An arginine projects from a helix of the target, a conserved archaeal protein from Sulfolobaceae, and meets both chains of the starting antibody Fv. Around it lies a largely helical surface of mixed charged and nonpolar side chains.

Target sequence: MSGLRVERLKRRGLRFLDNAKDDLKNGYYDIAIFHVEQAVQLYTKAVIFELFGKEYTIHGIRGLLSYLTKLLEENGYKELSRRIVEFTKENRDTLLGIEEAYISSRYEDIDFGRYEAESSVQTAESLIKLLDEIVDNVKLGKA

Starting Fv: VH: QVQLVQSGAEVKKPGASVKVSCKAFGYISTKSYSHWVRQAPGQGLEWVGWISIQLGITNYAQKFQGRVTMTRDTSISTAYMELSRLRSDDTAVYYCARDKEHGLAMAIWGQGTMVTVSS VL: DIQMTQSPSSVSASVGDRVTIACRASESIHIEVNWYQQRPGKAPQLLIYAADSLHSGVPSRFSGSGSGTDFTLTINSLQPEDFATYYCQQDIIVPWTFGGGTKLEIK

The predicted pose of the binder on its target:
């Protein structure tokens, strides 16, 4: 898998996040959260492949992050793994809501409020920032 | 106080189908899921799948895909599990359960329904 | 599928004893483990969720701990009603999976 694929996946993830911000601005809260889920999925998968050359086929944001922590721990990056566990604990309710919105929005007209959409976008931004920091630290050889 | 009451025991022959009902009494969030878990005699617990009460969306363990159908009727607060092409190793107590939220942590359980499959 | 391995499969103990039960996940599941109690002939009952959170109405002698792959249920000062089978269960990756159970018997 080439570095071009990693760059493409990351760019698609960031485009979904930009779409989510536009949806939020325009009051399309359910669609915004759906785009957040897609952004997180693509960006996290890109990071996993970039760092470890692995492809992940299981759905669910919590499962995706769990897989990343497993790989980090197996490769000696225990502190970076701890940061992801901490992020997941602190944002558990929002991450669960994003997972639920993915399931719901594909099949039904479910109203999500402005607060849920705002929180989801903020959580996605924080996660992407954390993932970028993890990539930087792994490439510098920091644990 | 919330209760889940299941339909009575069933005895079936191999190849038949069984449909177990689970009626909820009291308030349970519309966002919760109805889970189904089975337990063969003397054995541990095995998750069969869930159905979203609000949306009717299902997720089945791969082992049961193609043989199980879960439905619900919100007008009578009842969830159903139907298992087809029964075989002797489907003999078990079948429990329904409801999570607190998001499909997680099965907090409320029915009394169980014994399904016996014998020739 | 995520495999959940419980140990021991059974334990004999006396009223007043402290008991620990271990659960190991085949993959990291962060904190997404639940613990259930099943008394003979009864449905399971939720004790602990999210590794260490006590379900409403569960006595404080029950506690959970762990993250990642290794989890523990601890029962302090056993009571007669605590003699039952205990199951761990993960709810991070479908299908949800249970440990094989730990039967706690009176000594």

All structures and binding effects here are computed, not measured. Binder residues are labelled HC (heavy chain) or LC (light chain) and numbered sequentially along each chain; unlabelled residues belong to the target. Each mutant is built on the template, the best design so far.

### Mutant 1

Versus the starting template, HC Gly103→Arg is probably an equally good binder. Glycine has no stable contact, whereas arginine forms a salt bridge with Glu99 but approaches the like-charged Arg62. Attraction and repulsion may cancel in this pose, and the template stays.

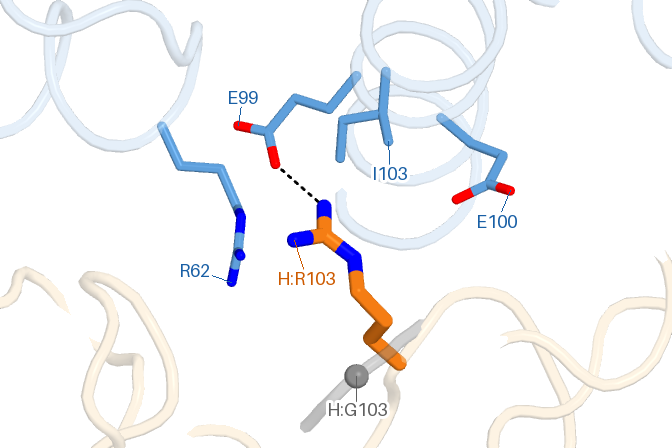
HC Gly103→Arg near Arg62, Glu99 and Glu100, with the old side chain gray, the new one orange and target residues blue. The close-ups each come from a single predicted structure, whose polar contacts are dashed; the discussion ignores those that don't recur across predictions.

### Mutant 2

Here HC Tyr33→Val + LC Ser28→Asp + LC Ile92→Leu sharply lowers predicted binding. In the template, HC Tyr33 grazes Glu100 and Ile103, LC Ser28 makes a backbone hydrogen bond to Ser66, and LC Ile92 rests against Arg62 and Gly63. The mutant cannot be placed reliably, so contacts do not explain the loss.

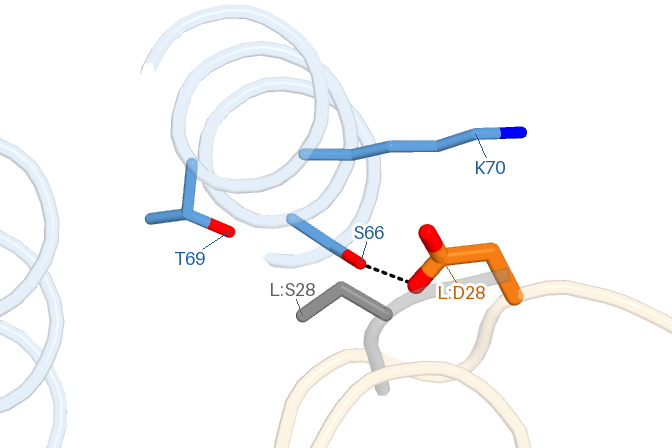
LC Ser28→Asp with Ser66, Thr69 and Lys70.

### Mutant 3

The model suggests that HC His102→Asn + HC Leu104→Thr + LC Glu32→Asp leaves affinity about where it was. Both HC positions still touch Leu96, although the first loses its hydrogen bond to Glu100 and the second its contact with Arg62. LC Asp32 preserves the salt bridges to Arg62 and Arg92, so a shorter acid apparently suffices. The template is unchanged.

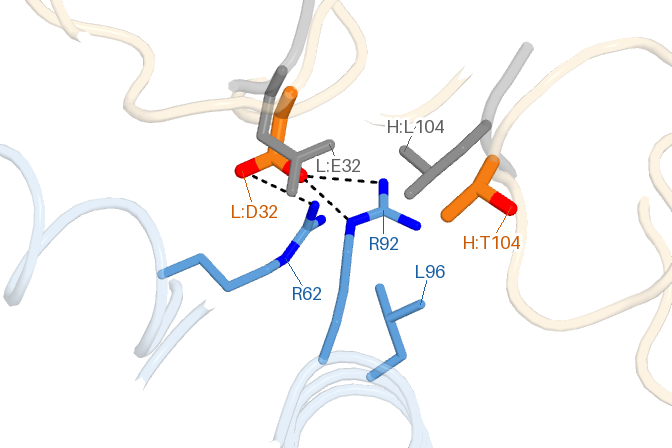
LC Glu32→Asp + HC Leu104→Thr with Arg62, Arg92 and Leu96.

### Mutant 4

The HC Ile57→Leu + LC Ile92→Leu mutant presumably binds on par with the template, which is retained. HC Leu57 keeps Tyr107 but releases Ile103, while LC Leu92 keeps Arg62 but releases Gly63. Both exchanges conserve size and hydrophobicity, which may explain the tolerance.

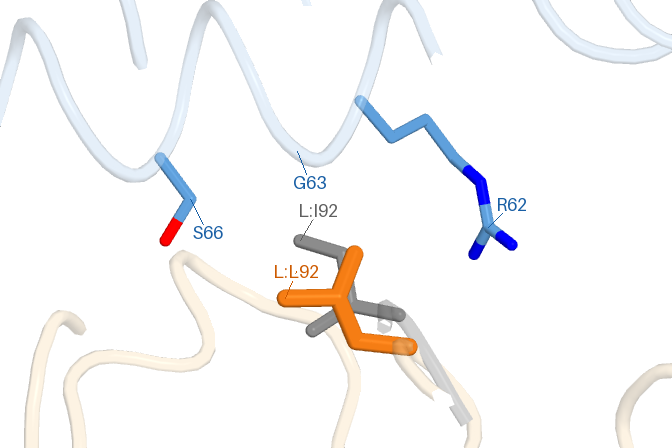
LC Ile92→Leu with Arg62, Gly63 and Ser66.

### Mutant 5

Adding LC Ile29→Leu + LC Glu32→Asn + LC Ile93→Leu should make binding much weaker. Originally, LC Ile29 brushes Ser66, LC Ile93 lies against Gly63, and LC Glu32 pairs with Arg62 and Arg92. Neutral asparagine cannot form those salt bridges, making it the likeliest cause, but the mutation is not isolated and no dependable complex emerges.

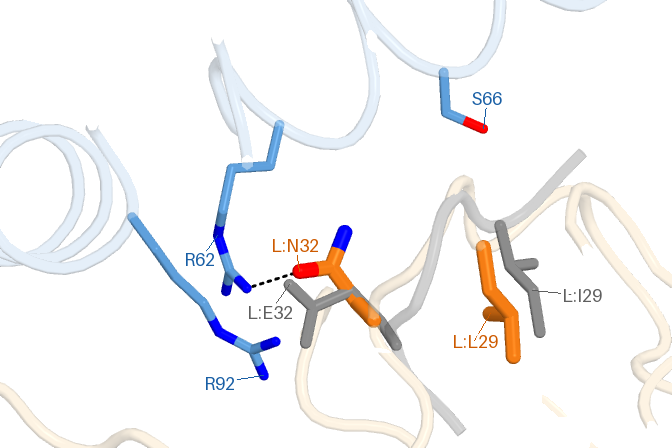
LC Glu32→Asn + LC Ile29→Leu with Arg62, Ser66 and Arg92.

### Mutant 6

Against the template, HC His102→Lys + LC His30→Val + LC Glu32→Asp is probably the weaker binder. LC His30 hydrogen-bonds to Thr69, Thr88 and the backbone of Leu65 and Ser66. Valine loses these bonds and reaches only Ser66, Val85 and Thr88. HC Lys102 gives up the Glu100 bond and most contact with Leu96. Since LC Asp32 retains its salt bridges, poorer packing at the other two positions seems responsible.

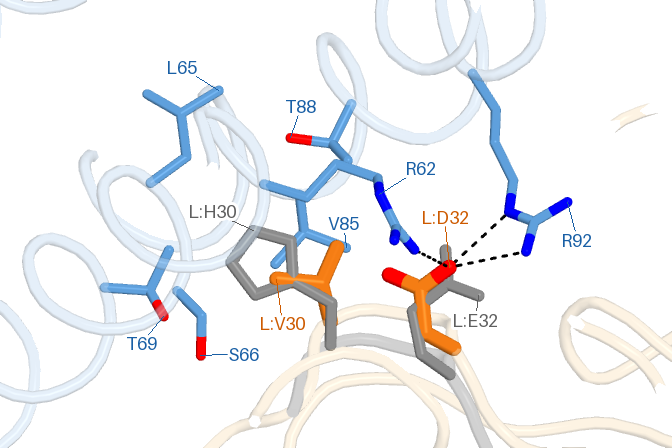
LC His30→Val + LC Glu32→Asp with Arg62, Ser66, Val85, Thr88 and Arg92.

### Mutant 7

Here HC Ile57→Leu + HC Gly103→Arg + LC Ile92→Leu raises predicted binding and becomes the template. Where glycine offered no contact, HC Arg103 lies along Leu96 and pairs with Glu100, both of which HC His102 relinquishes. HC Leu57 keeps only Tyr107, and LC Leu92 keeps Arg62 and Gly63. The same mutations are neutral when divided between mutants 1 and 4. Together, they may let the arginine find an acid without crowding Arg62.

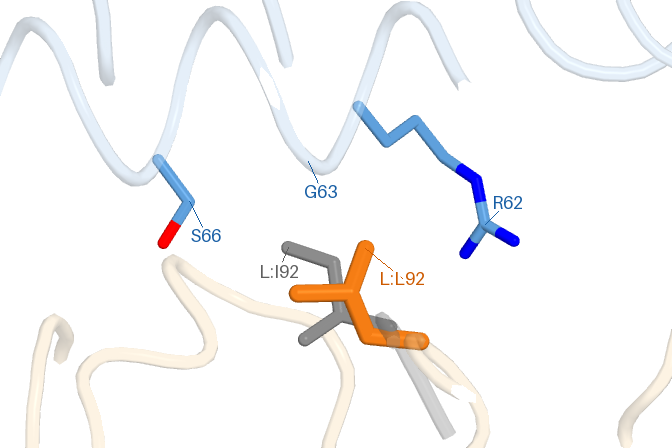
LC Ile92→Leu beside Arg62, Gly63 and Ser66.

### Mutant 8

The model suggests that LC Ile31→Val leaves affinity lower than before. Isoleucine touches Thr88 and Lys89, whereas valine reaches only Lys89. As the sole change, the missing methylene group implies that nonpolar reach toward this helix matters.

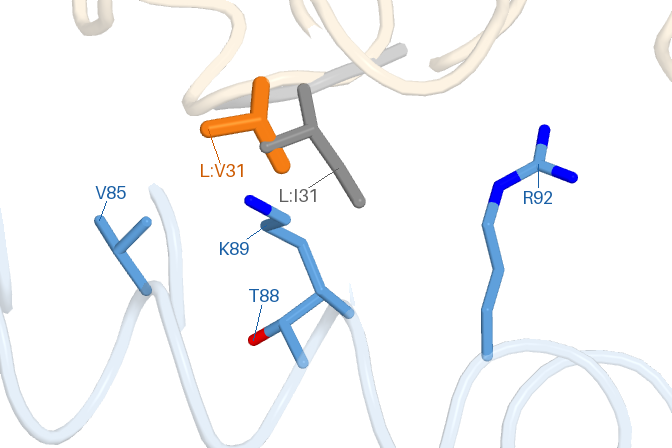
LC Ile31→Val with Val85, Thr88 and Lys89.

### Mutant 9

The HC Arg103→Lys + LC Ser28→Thr + LC Tyr49→Thr mutant presumably matches the template in binding and is not carried forward. Lysine preserves the Leu96 contact and Glu100 salt bridge, suggesting that either long cation serves. LC Thr28 stays against Lys70 but loses the hydrogen bonds to Ser66. Framework LC Thr49 skims Arg92, where tyrosine has no lasting contact.

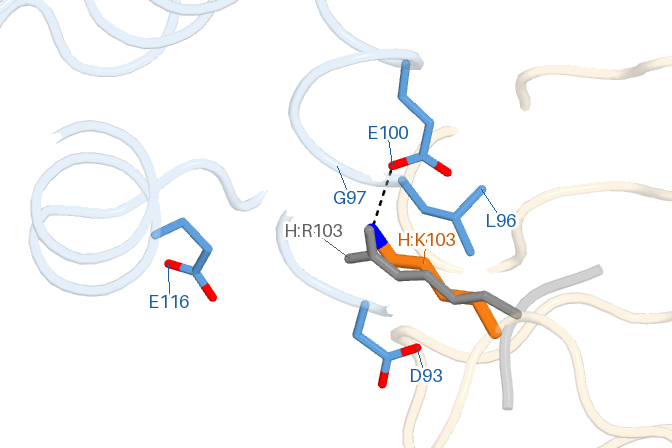
HC Arg103→Lys with Asp93, Leu96 and Glu100.

### Mutant 10

Adding HC Leu57→Arg + LC Asp91→Ala should weaken binding. HC Arg57 trades packing against Tyr107 for a hydrogen bond to the Ile103 backbone. LC Ala91 keeps the backbone bond to Arg62 but forfeits the aspartate's salt bridges with Arg62 and Arg92. Either loss could account for the decline.

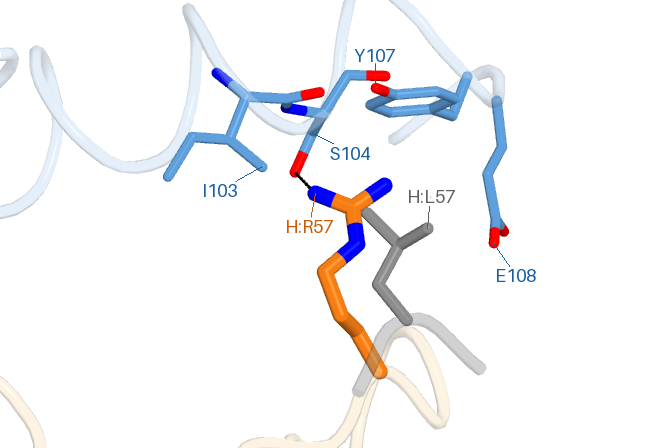
HC Leu57→Arg with Ile103, Ser104 and Tyr107.

### Mutant 11

Relative to the template, HC Leu104→Trp + LC Ser28→Gly is probably the weaker binder. Tryptophan extends leucine's contact with Leu96 to Arg62 and Ile103. Glycine retains the backbone bond to Ser66 but loses serine's side-chain bond and its contact with Lys70. The added bulk may fit poorly, or glycine may loosen its loop.

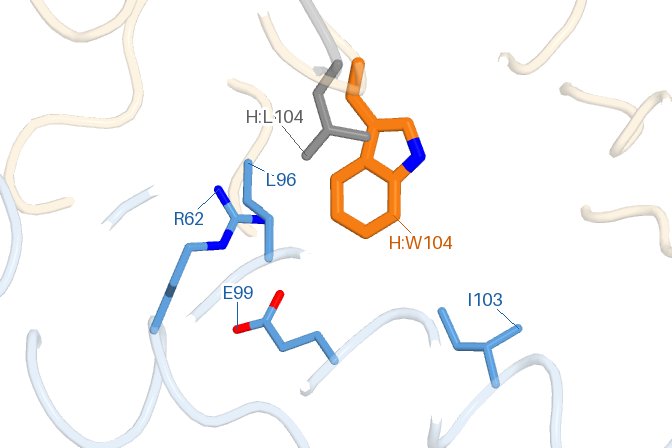
HC Leu104→Trp with Arg62, Leu96 and Ile103.

### Mutant 12

Here HC Tyr33→Trp + LC Tyr49→Thr raises computed binding, and both mutations enter the template. HC Tyr33 only grazes Glu100, whereas tryptophan hydrogen-bonds to it and lies against both it and Leu96. HC Ser52 also gains a bond to Glu100, and HC Lys31 switches from Glu116 to Asp93. LC Thr49 again adds only a faint contact with Arg92, so fuller engagement of Glu100 is a plausible, though unisolated, cause.

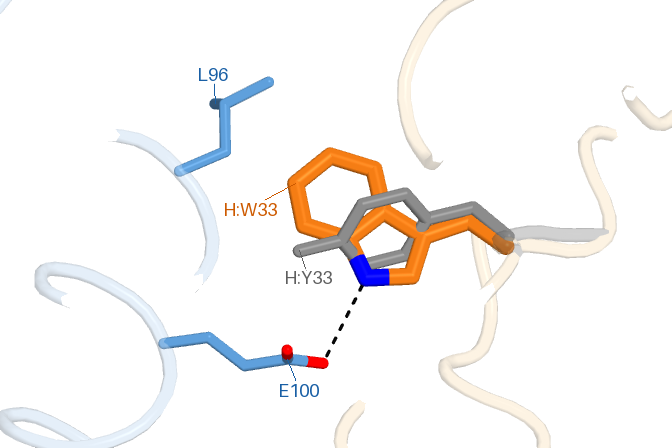
HC Tyr33→Trp with Leu96 and Glu100, the old binder superimposed on the new pose.

### Mutant 13

The model suggests that LC His30→Met leaves affinity higher than before, and it joins the template. Histidine at this stage touches Ser66, Thr69 and Val85 and hydrogen-bonds to Thr69. Methionine surrenders that bond but also reaches Arg62, Leu65 and Thr88, while LC Ser28 regains its backbone bond to Ser66. Taken with the short valine of mutant 6, this suggests that filling the space between the helices matters more than hydrogen bonding within it.

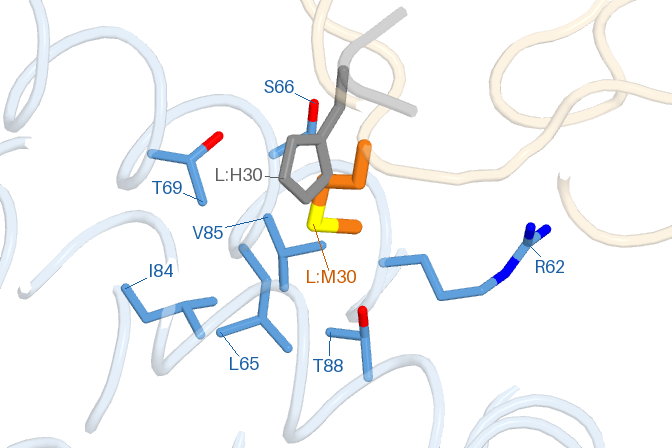
LC His30→Met with Arg62, Leu65, Ser66, Thr69, Val85 and Thr88.

### Mutant 14

The HC Leu55→His + LC Leu92→Arg mutant presumably binds far more weakly than the template. HC His55 keeps Ile110, exchanges Ser104 for Phe112 and hydrogen-bonds to Glu100. LC Leu92 sits against Arg62, whereas its replacement merely skims Tyr56, Arg62, Gly63 and Ser66. Lost packing and a positive charge beside Arg62 are likely causes, although the histidine may contribute.

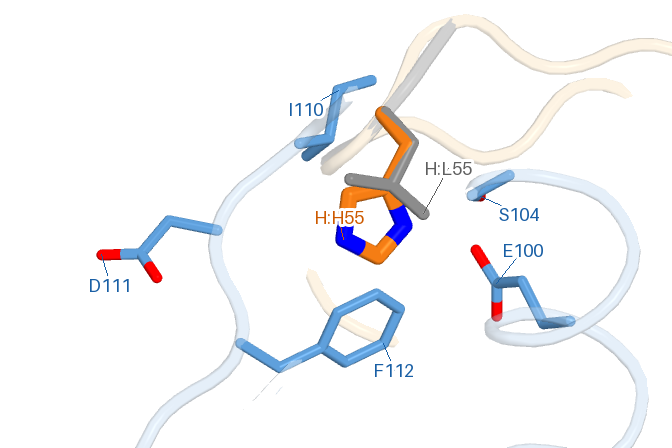
HC Leu55→His with Glu100, Ser104, Ile110 and Phe112, the old binder superimposed on the new pose.

### Mutant 15

Adding HC Trp33→Tyr + LC Thr49→Tyr + LC Trp96→Tyr should make binding tighter, and all three are kept. The first two restore starting residues. In the current template HC Trp33 no longer holds a stable contact, whereas tyrosine rests on Glu100 and hydrogen-bonds to it, so the preferred ring seems to depend on context. Neither residue at LC position 49 engages the target, and LC Tyr96 adds only a slight touch on Arg62. Elsewhere, HC Trp50 meets Ile103 and HC Lys31 regains Glu116, while LC Asp52 loses its salt bridge to Lys89. No single mutation can be credited.

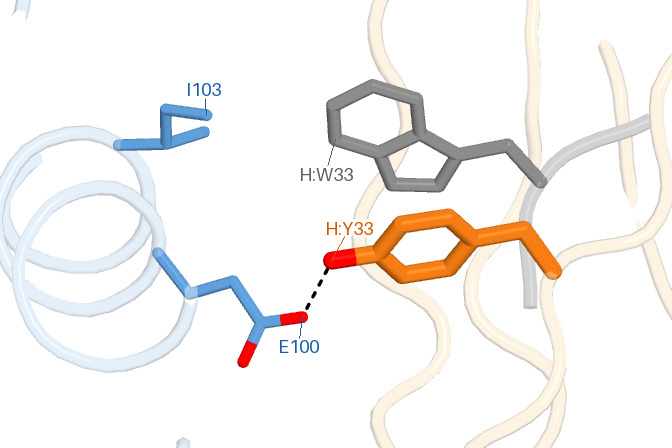
HC Trp33→Tyr with Glu100 and Ile103.

### The resulting interface

Mutant 15 is the best design overall and is predicted to bind far better than the start. It carries HC Ile57→Leu + HC Gly103→Arg + LC His30→Met + LC Ile92→Leu + LC Trp96→Tyr.

Final Fv: VH: QVQLVQSGAEVKKPGASVKVSCKAFGYISTKSYSHWVRQAPGQGLEWVGWISIQLGLTNYAQKFQGRVTMTRDTSISTAYMELSRLRSDDTAVYYCARDKEHRLAMAIWGQGTMVTVSS VL: DIQMTQSPSSVSASVGDRVTIACRASESIMIEVNWYQQRPGKAPQLLIYAADSLHSGVPSRFSGSGSGTDFTLTINSLQPEDFATYYCQQDLIVPYTFGGGTKLEIK

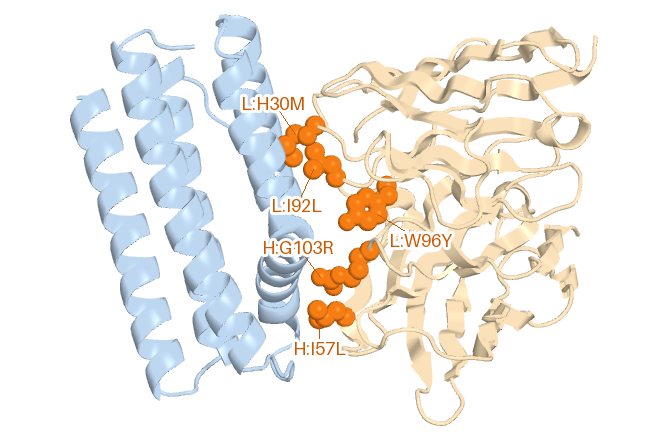
The whole final complex, with the target pale blue, the binder pale orange and side chains that differ from the start as orange spheres.

The predictions favor a binder that complements two oppositely charged patches. Target Arg62 and Arg92 call for acids at LC positions 32 and 91, with either glutamate or aspartate tolerated at the former. Target Glu100 suits a long cation at HC position 103, whose aliphatic stem also covers Leu96, and a hydrogen-bonding aromatic at HC position 33.

Around these charges, the models prefer well-fitted nonpolar side chains: methionine at LC position 30, isoleucine at LC position 31, and leucine at HC positions 55 and 57 and LC position 92. A small hydroxyl residue suits LC position 28. They disfavor shortening LC Ile31. On the less direct evidence of combined mutations, they also disfavor neutralizing the LC acids, placing a cation beside Arg62 at LC position 92, underfilling LC position 30, charging HC position 57 and enlarging HC Leu104 to tryptophan.